# Notes on a nanobody against a phage tail assembly protein

## The target and its site

The target is a tail assembly protein, possibly one domain of it; proteins of this name help build bacteriophage tails. The binder is a nanobody, and both chains are numbered sequentially as shown.

Target: MNTFTVNGKEYKAKAFDFNLVCDLEDMGISLEQAGKKPMSMVRAYFGLCAEKGIKFAGKEMEAHIIGGGTFDDIMSAISDEMEKSDFFRSLKKKAETEDAENQTEAK

Starting nanobody: QVQLVESGGGLVQVGGSLRLSCVVSGSHIGMAILGWYRQAPGKRREMVADINLIGRTNYAGSVKGRFTISRDNAKKTSYLQMNNVKPEDTGVYYCRLQGLSTYWGQGTQVTVSS

Co-folded model of the target and the binder:
């Protein structure tokens, strides 16, 4: 079972399925933008895993960092769930195909 | 501590091919944007290619159709496949990891000779 710790508490990592991706988008985080907004992505993902709102997630992440914690555990959990996900893998495969076709069509 | 180590650089003939690799240690790359930049003597470092977490790619116009960036998250590695190289491709190639922070490799020299 994939877990991570924030501010001394353990949480279950959520799978990167269609519903999770939709929930992230509803919170304002598209997957294309997630790499450019890593703290926002972490806060949104953690909020979903904790089944709480963004303000709770933000306060807990802040306390975690101030208390000497790092982002390593939650980012490892996110990375692991991305690697496990057949849905996420399919999104990557589709994106790679589209970019390859656009590159060959563009001179 | 985060380290990016490039390899695969060297001397290549005009029209030839070369594959650069960048191995990341000390960080998770799943959410990161991975990139390759290059710098010729006397010029500014310029973007060559990048690839985001879902595999979307961007290329400088001068390398489109000739270079391909890819990533292998399980190996924490990004690749730059350089085909049909030209003299203007000569320079030091740097890998870049953009996550919570931005990290750069030390660079690998690519020299295109006729």
């Amino acid at each position: 079972m994939n877990t991570f710790t924030v501010n001394g508490k353990e949480y279950k990592a959520k799978a990167f399925d269609f519903n999770l991706v939709c929930d992230l988008e509803d919170m304002g985080i598209s997957l294309e933008q997630a790499g450019k907004k890593p703290m926002s992505m972490v806060r949104a993902y953690f909020g979903l895993c904790a089944e709480k709102g963004i303000k709770f997630a933000g306060k807990e992440m802040e306390a975690h960092i101030i208390g000497g914690g790092t982002f390593d555990d939650i980012m490892s959990a996110i990375s692991d769930e991305m690697e496990k996900s057949d849905f996420f893998r399919s999104l990557k495969k589709k994106a790679e195909t589209e970019d390859a076709e656009n590159q060959t069509e563009a001179k | 501590q985060v380290q990016l180590v490039e390899s695969g650089g060297g001397l290549v003939q005009v029209g030839g091919s070369l594959r650069l690799s960048c191995v990341v240690s000390g960080s998770h790359i799943g959410m990161a944007i991975l990139g390759w930049y290059r710098q010729a003597p006397g010029k500014r470092r310029e973007m060559v290619a990048d690839i985001n977490l879902i595999g979307r790619t961007n290329y400088a116009g001068s390398v489109k159709g000739r270079f391909t960036i890819s990533r292998d998250n399980a190996k924490k590695t990004s690749y730059l496949q350089m085909n049909n190289v030209k003299p203007e491709d000569t320079g030091v190639y740097y890998c870049r990891l953009q996550g919570l922070s931005t990290y750069w490799g030390q660079g690998t020299q690519v020299t295109v000779s006729s």

The site is mostly helical. Its greasy center includes target Pro38, Met39, Met41, Val42, Phe71, Met75, Ile78 and Met82. Around it lie acidic residues (Glu32, Glu83, Glu96, Glu98, Asp99) and the lysines Lys36 and Lys92. In the starting model, binder CDR1 and CDR3 covered the center, while CDR2 ran from target Leu31 and Phe88 towards Asp99 and Gln103.

Structures and outcomes alike were computed, not measured: each verdict reflects how a structure prediction model scored that variant's interface.

## Glycines in CDR2 and CDR3

The first design carried G55N in CDR2 and G99N in CDR3. Gly55 had only grazed target Lys92, Ala95, Glu96 and Asp99, and Gly99 had only grazed Pro38. The pair was predicted to bind better than the start and became the running best. Asn55 now lay against Lys92 and hydrogen-bonded to Glu96, while Asn99 reached Met75. A polar side chain plausibly suits the charged surface near position 55, but the two mutations were not separated.

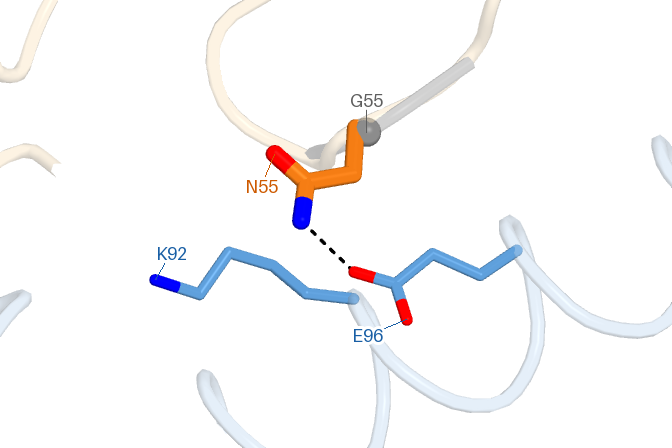
G55N in close-up, with the old side chain in gray, the new one in orange and target residues Lys92 and Glu96 in blue. Each close-up shows one of several predicted models, with close polar atoms joined by dashes; some don't hold up in repeat predictions, and the text doesn't count them.

## CDR1 and CDR2 along the helices

The next design combined H28T and I29Y in CDR1 with N52F in CDR2. His28 had hydrogen-bonded to target Ser76; Ile29 and Asn52 had made only slight contact, with Ser79 and Glu32. The model scored it far below the running best, which stayed in place. None of the three new residues was placed reliably, so the contacts offer no explanation.

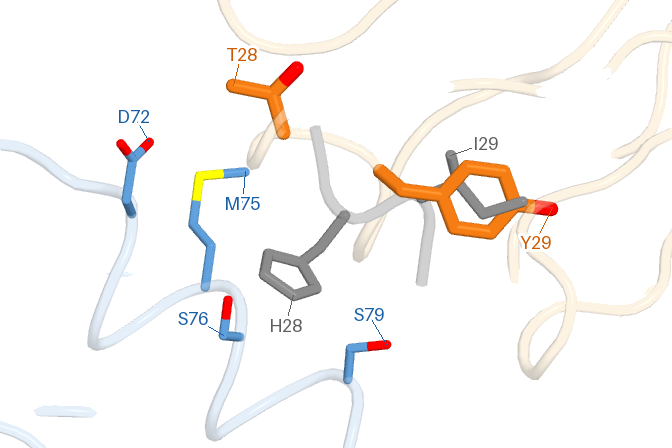
H28T and I29Y in close-up, with target residues Asp72, Met75, Ser76 and Ser79.

I33L and T57N came next. Ile33 had rested against target Gly35 and Lys36, and Thr57 had bonded to Asp99 through both backbone and side chain. This design was less likely to bind, by the model, and was dropped. Leu33 held no steady contact, and Asn57 kept only its side-chain bond, although binder Tyr59 gained one to Asp99. Leucine is as greasy as isoleucine, so a difference in shape may have mattered at position 33.

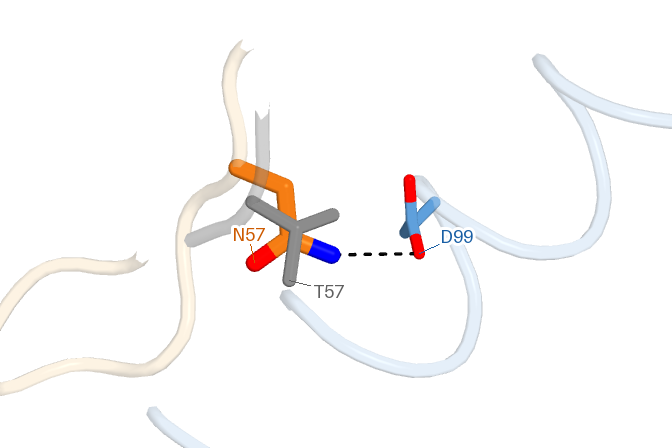
T57N in close-up, with target residue Asp99.

Another design paired I29V with R56Y. Ile29 had little contact to lose, whereas Arg56 formed a salt bridge with target Glu98 and lay against Ala95. It scored level with the running best, which was kept. Tyr56 touched Glu32 and Ala95, and binder Tyr59 gained a hydrogen bond to Asp99. Aromatic contact may have made up for the lost charge pair.

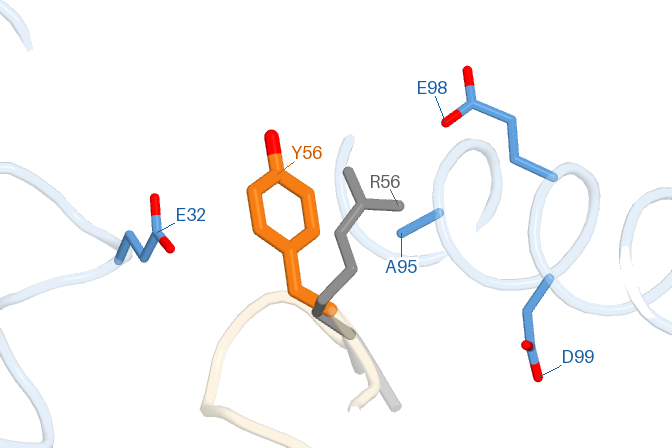
R56Y in close-up, with target residues Glu32, Ala95, Glu98 and Asp99.

G30L, N52Q and I54T were then tried together. Gly30 had given a backbone hydrogen bond to target Ser79, Asn52 had skimmed Glu32, and Ile54 had nestled among Leu31, Glu32 and Phe88. The trio was predicted to destabilize the complex strongly, so the running best stood. The model could not place the new residues with confidence. Threonine is smaller and more polar than isoleucine, a plausible handicap beside Leu31 and Phe88, but the contacts cannot confirm it.

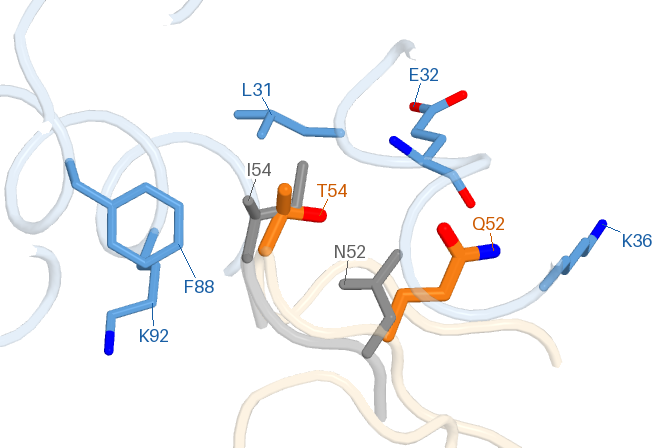
N52Q and I54T in close-up, with target residues Leu31, Glu32, Lys36, Phe88 and Lys92.

R56Y returned, this time with T57N and Y59T. Besides the Arg56 and Thr57 contacts already described, this altered Tyr59, which had lain against target Gln103. The design scored far below the running best and was set aside. Tyr56 still met Ala95, but Asn57 only skimmed Asp99 and Thr59 held nothing steadily. R56Y had been neutral beside I29V, so suspicion falls more on the other two, perhaps through the loss of tyrosine's large ring.

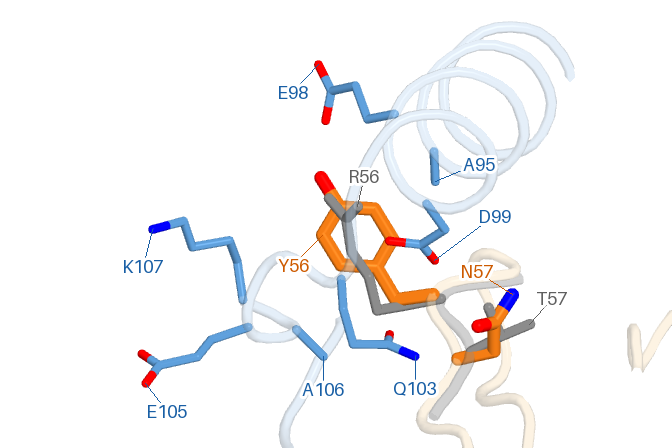
R56Y and T57N in close-up, with target residues Ala95, Glu98, Asp99, Gln103, Glu105, Ala106 and Lys107.

## CDR1 beside Ser79, and its partners

I29S and G30V changed neighboring CDR1 residues: Ile29, which made slight contact with target Ser79, and Gly30, whose backbone bonded to it. The pair was predicted to bind worse, and the running best was unchanged. Val30 actually gained contact with Ser79, Met82 and Glu83, but the backbone bond was gone. Added bulk at position 30 evidently did not ensure a better score.

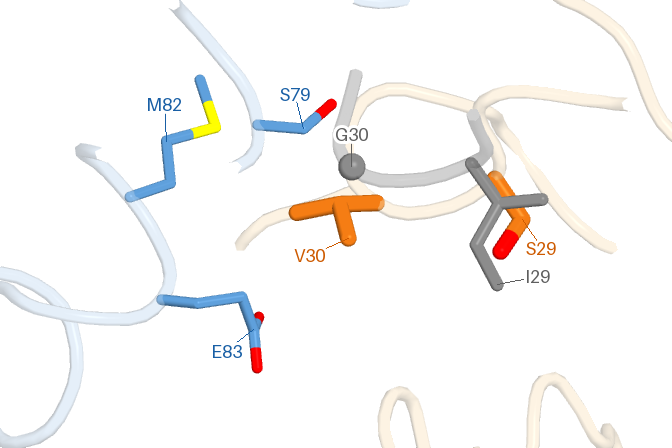
I29S and G30V in close-up, with target residues Ser79, Met82 and Glu83.

I33Q and T57Y revisited the residues facing target Gly35 and Lys36 and, in CDR2, Asp99. By the model, this design was much less likely to bind, and it went no further. Gln33 scarcely met Lys36. Tyr57 touched Glu96 and Asp99 and kept the backbone bond, but not the side-chain one. Swapping a greasy residue for a polar one at position 33 may have cost contact.

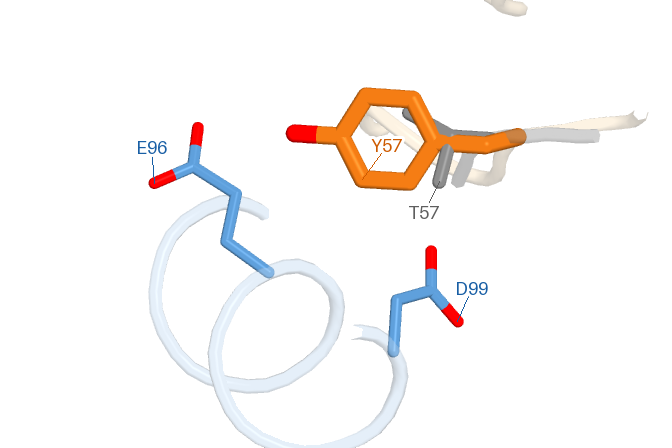
T57Y in close-up, with target residues Glu96 and Asp99.

The following design brought two tyrosines into CDR1, I29Y and G30Y, and removed one from CDR2 with Y59L. At stake were the light touch of Ile29 and the backbone bond of Gly30, both at target Ser79, and the contact of Tyr59 with Gln103. The result was a score far below the running best, which remained. Tyr30 lay against Ser79 and Leu59 still met Gln103, but His28 lost its packing against Ser76 and Met31 its contact with Pro38. Crowding by the bulky tyrosines is one possible cause.

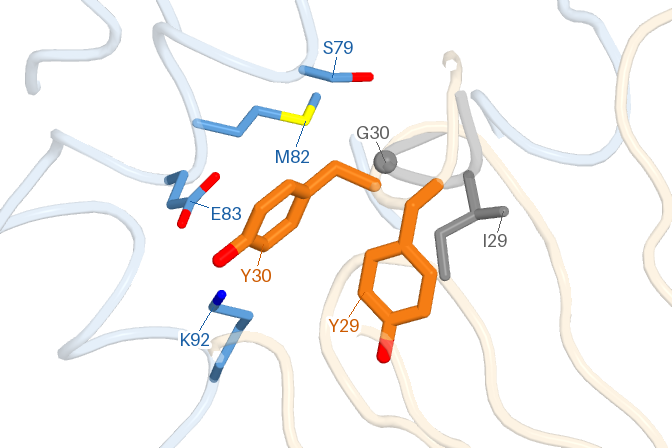
I29Y and G30Y in close-up, with target residues Ser79, Met82, Glu83 and Lys92.

M31F, I33V and N55Y spanned both loops. Met31 had sat among target Pro38, Met41 and Ile78, Ile33 against Gly35 and Lys36, and Asn55 by Lys92 with its bond to Glu96. Together they were predicted to destabilize the complex by a wide margin, and the running best held. Phe31 swapped Met41 for Met75, Val33 only brushed Gly35, and Tyr55 lost the bond to Glu96. Binder Arg56 also lost its salt bridge with Glu98. Valine's smaller size could explain the weaker contact at position 33.

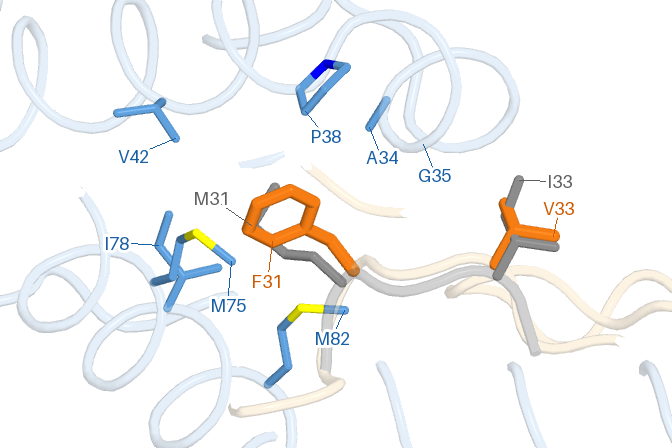
M31F and I33V in close-up, with target residues Ala34, Gly35, Pro38, Val42, Met75, Ile78 and Met82.

I29L, I33F and L53I exchanged one greasy residue for another. Ile29 and Ile33 had their usual contacts, and CDR2's Leu53 had touched target Met82 and Phe88. The model scored this design below the running best, so it was not carried forward. Leu29 and Phe33 kept their predecessors' contacts, but Ile53 turned up against Leu31 instead. The altered shape at position 53 may have contributed, despite a new hydrogen bond from binder Asn52 to the backbone of Glu32.

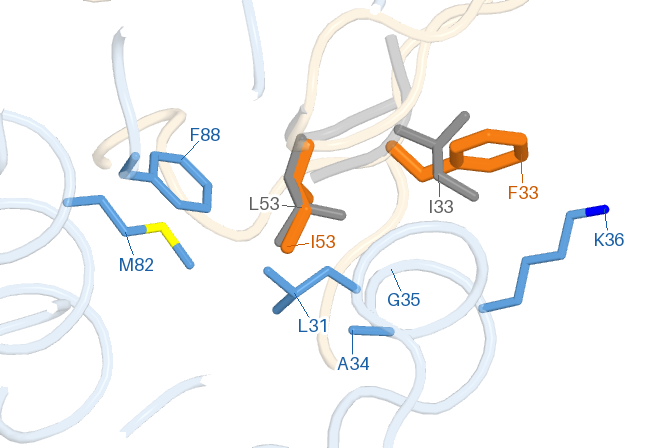
I33F and L53I in close-up, with target residues Leu31, Ala34, Gly35, Lys36, Met82 and Phe88.

## The CDR2 tip and the CDR3 core

I54W and N55V altered adjacent CDR2 residues: Ile54, set among target Leu31, Glu32 and Phe88, and Asn55, bonded to Glu96. The pair was predicted to bind far worse, leaving the running best in place. Neither new residue was placed reliably. Valine cannot make a side-chain hydrogen bond as asparagine does, but the contacts do not settle the cause.

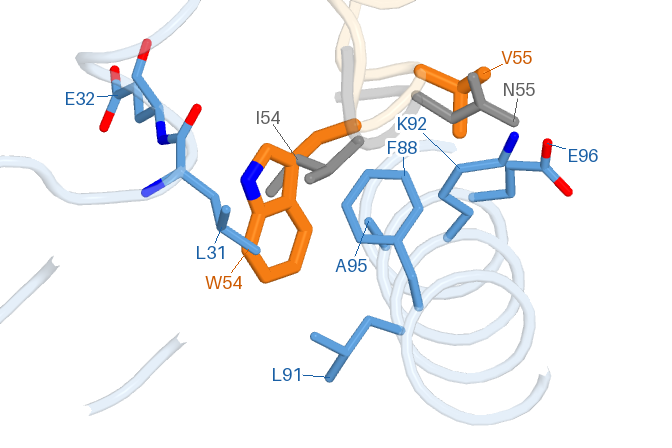
I54W and N55V in close-up, with target residues Leu31, Glu32, Phe88, Leu91, Lys92, Ala95 and Glu96.

G30D, N52D and L100F touched all three CDRs. Gly30 had its backbone bond to target Ser79, Asn52 grazed Glu32, and Leu100 of CDR3 sat among Pro38, Met39, Phe71 and Met75. This design was predicted to stabilize the complex relative to the running best, and replaced it. Phe100 kept all four contacts and added Val42; Asp30 bonded to Ser79 through its side chain, though close to like-charged Glu83; Asp52 held no steady contact. The larger aromatic ring plausibly fills the greasy center better, but no single mutation can be credited.

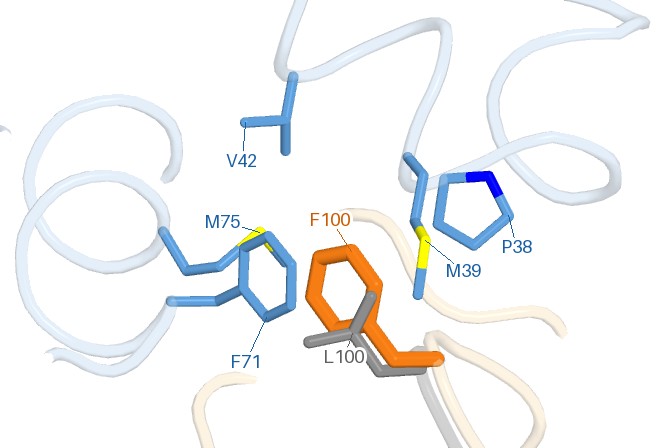
L100F in close-up, with target residues Pro38, Met39, Val42, Phe71 and Met75.

On this new background, T57F and N99D were tested. Thr57 had hydrogen-bonded to target Asp99 through its side chain, and Asn99 had only brushed Pro38. The score fell far below the running best, which was retained. Phe57 lay against Glu96 and Asp99, but its side chain cannot form the hydrogen bond threonine made. Asp99 of the binder still only brushed Pro38.

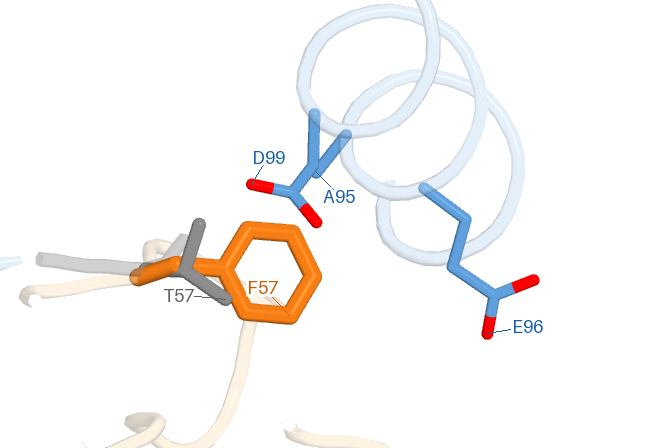
T57F in close-up, with target residues Ala95, Glu96 and Asp99.

## The length of CDR2, and position 30 again

L53G, R56L and Y59H changed three CDR2 contacts: Leu53 with target Ala34 and Phe88, Arg56 in a salt bridge that now joined it to Glu32, and Tyr59 with Gln103. By the model, binding was far less likely, and the mutations were discarded. Gly53 merely skimmed Phe88 and Lys92, Leu56 touched Glu32 without a charge pair, and His59 hydrogen-bonded to Gln103. Lost greasy surface and lost charge pairing are both plausible contributors.

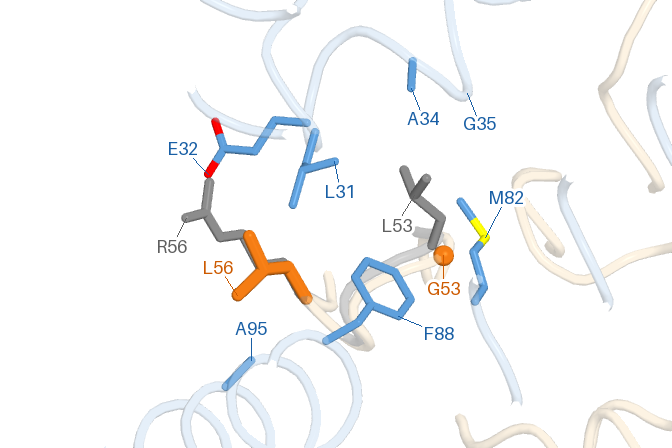
L53G and R56L in close-up, with target residues Leu31, Glu32, Ala34, Gly35, Met82, Phe88 and Ala95.

The last design joined D30R with R56I and Y59R. Asp30 had bonded to target Ser79 near Glu83, Arg56 had paired with Glu32, and Tyr59 had lain against Gln103. It was predicted to bind worse, so the running best survived. Yet Arg30 formed a salt bridge with Glu83, and Arg59 formed one with Asp99. Ile56 lost the pairing with Glu32, but the contacts do not clearly explain why the gains failed to compensate.

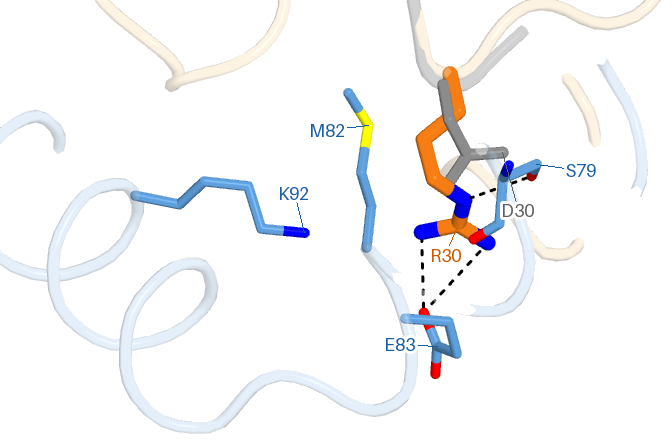
D30R in close-up, with target residues Ser79, Met82, Glu83 and Lys92.

The overall best was therefore the start plus G55N, G99N, G30D, N52D and L100F. It scored far above the start, with an interface modelled at moderate confidence.

Final nanobody: QVQLVESGGGLVQVGGSLRLSCVVSGSHIDMAILGWYRQAPGKRREMVADIDLINRTNYAGSVKGRFTISRDNAKKTSYLQMNNVKPEDTGVYYCRLQNFSTYWGQGTQVTVSS

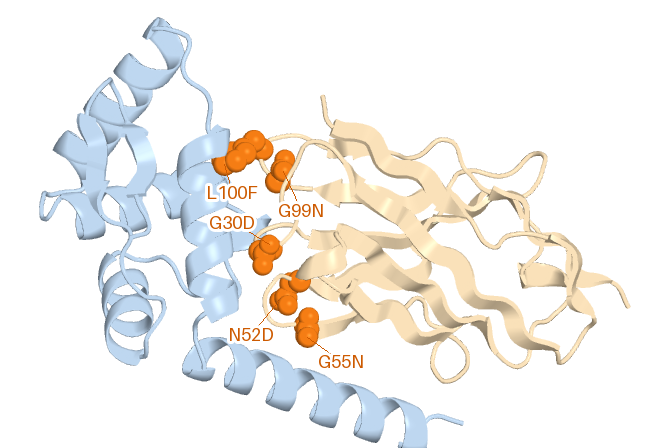
The whole final complex, with the target in pale blue, the binder in pale orange and the side chains that differ from the start as orange spheres.

## What this target wants from a binder

The predictions favor a greasy core. Binder Phe100 and Met31 cover the center between target Pro38 and Met82, Ile33 rests against Gly35 and Lys36, and Leu53 and Ile54 face Ala34, Leu31 and Phe88. Every replacement tried at 31, 33, 53 or 54 came in a lower-scoring design, even when greasy, so shape may matter as well as polarity.

Around that core, they favor polar and charged partners: Asn55 for Glu96, Thr57 for Asp99, and Arg56 for Glu32. Arg56 is the least certain, since tyrosine there was neutral in one pairing. Tyr59, against Gln103, is best kept; all four substitutes appeared in lower-scoring designs.

At position 30, aspartate came with the improved trio, while leucine, valine, tyrosine and arginine all came with losses. Its nearness to Glu83 makes simple charge matching a poor guide there. Positions 29, 52 and 99 make little contact, so their preferences remain unclear.

The predictions advise against bulky or greasy replacements at 55 and 57, and against trading away several CDR2 contacts at once. Because every design changed at least two residues, these are leanings rather than isolated effects.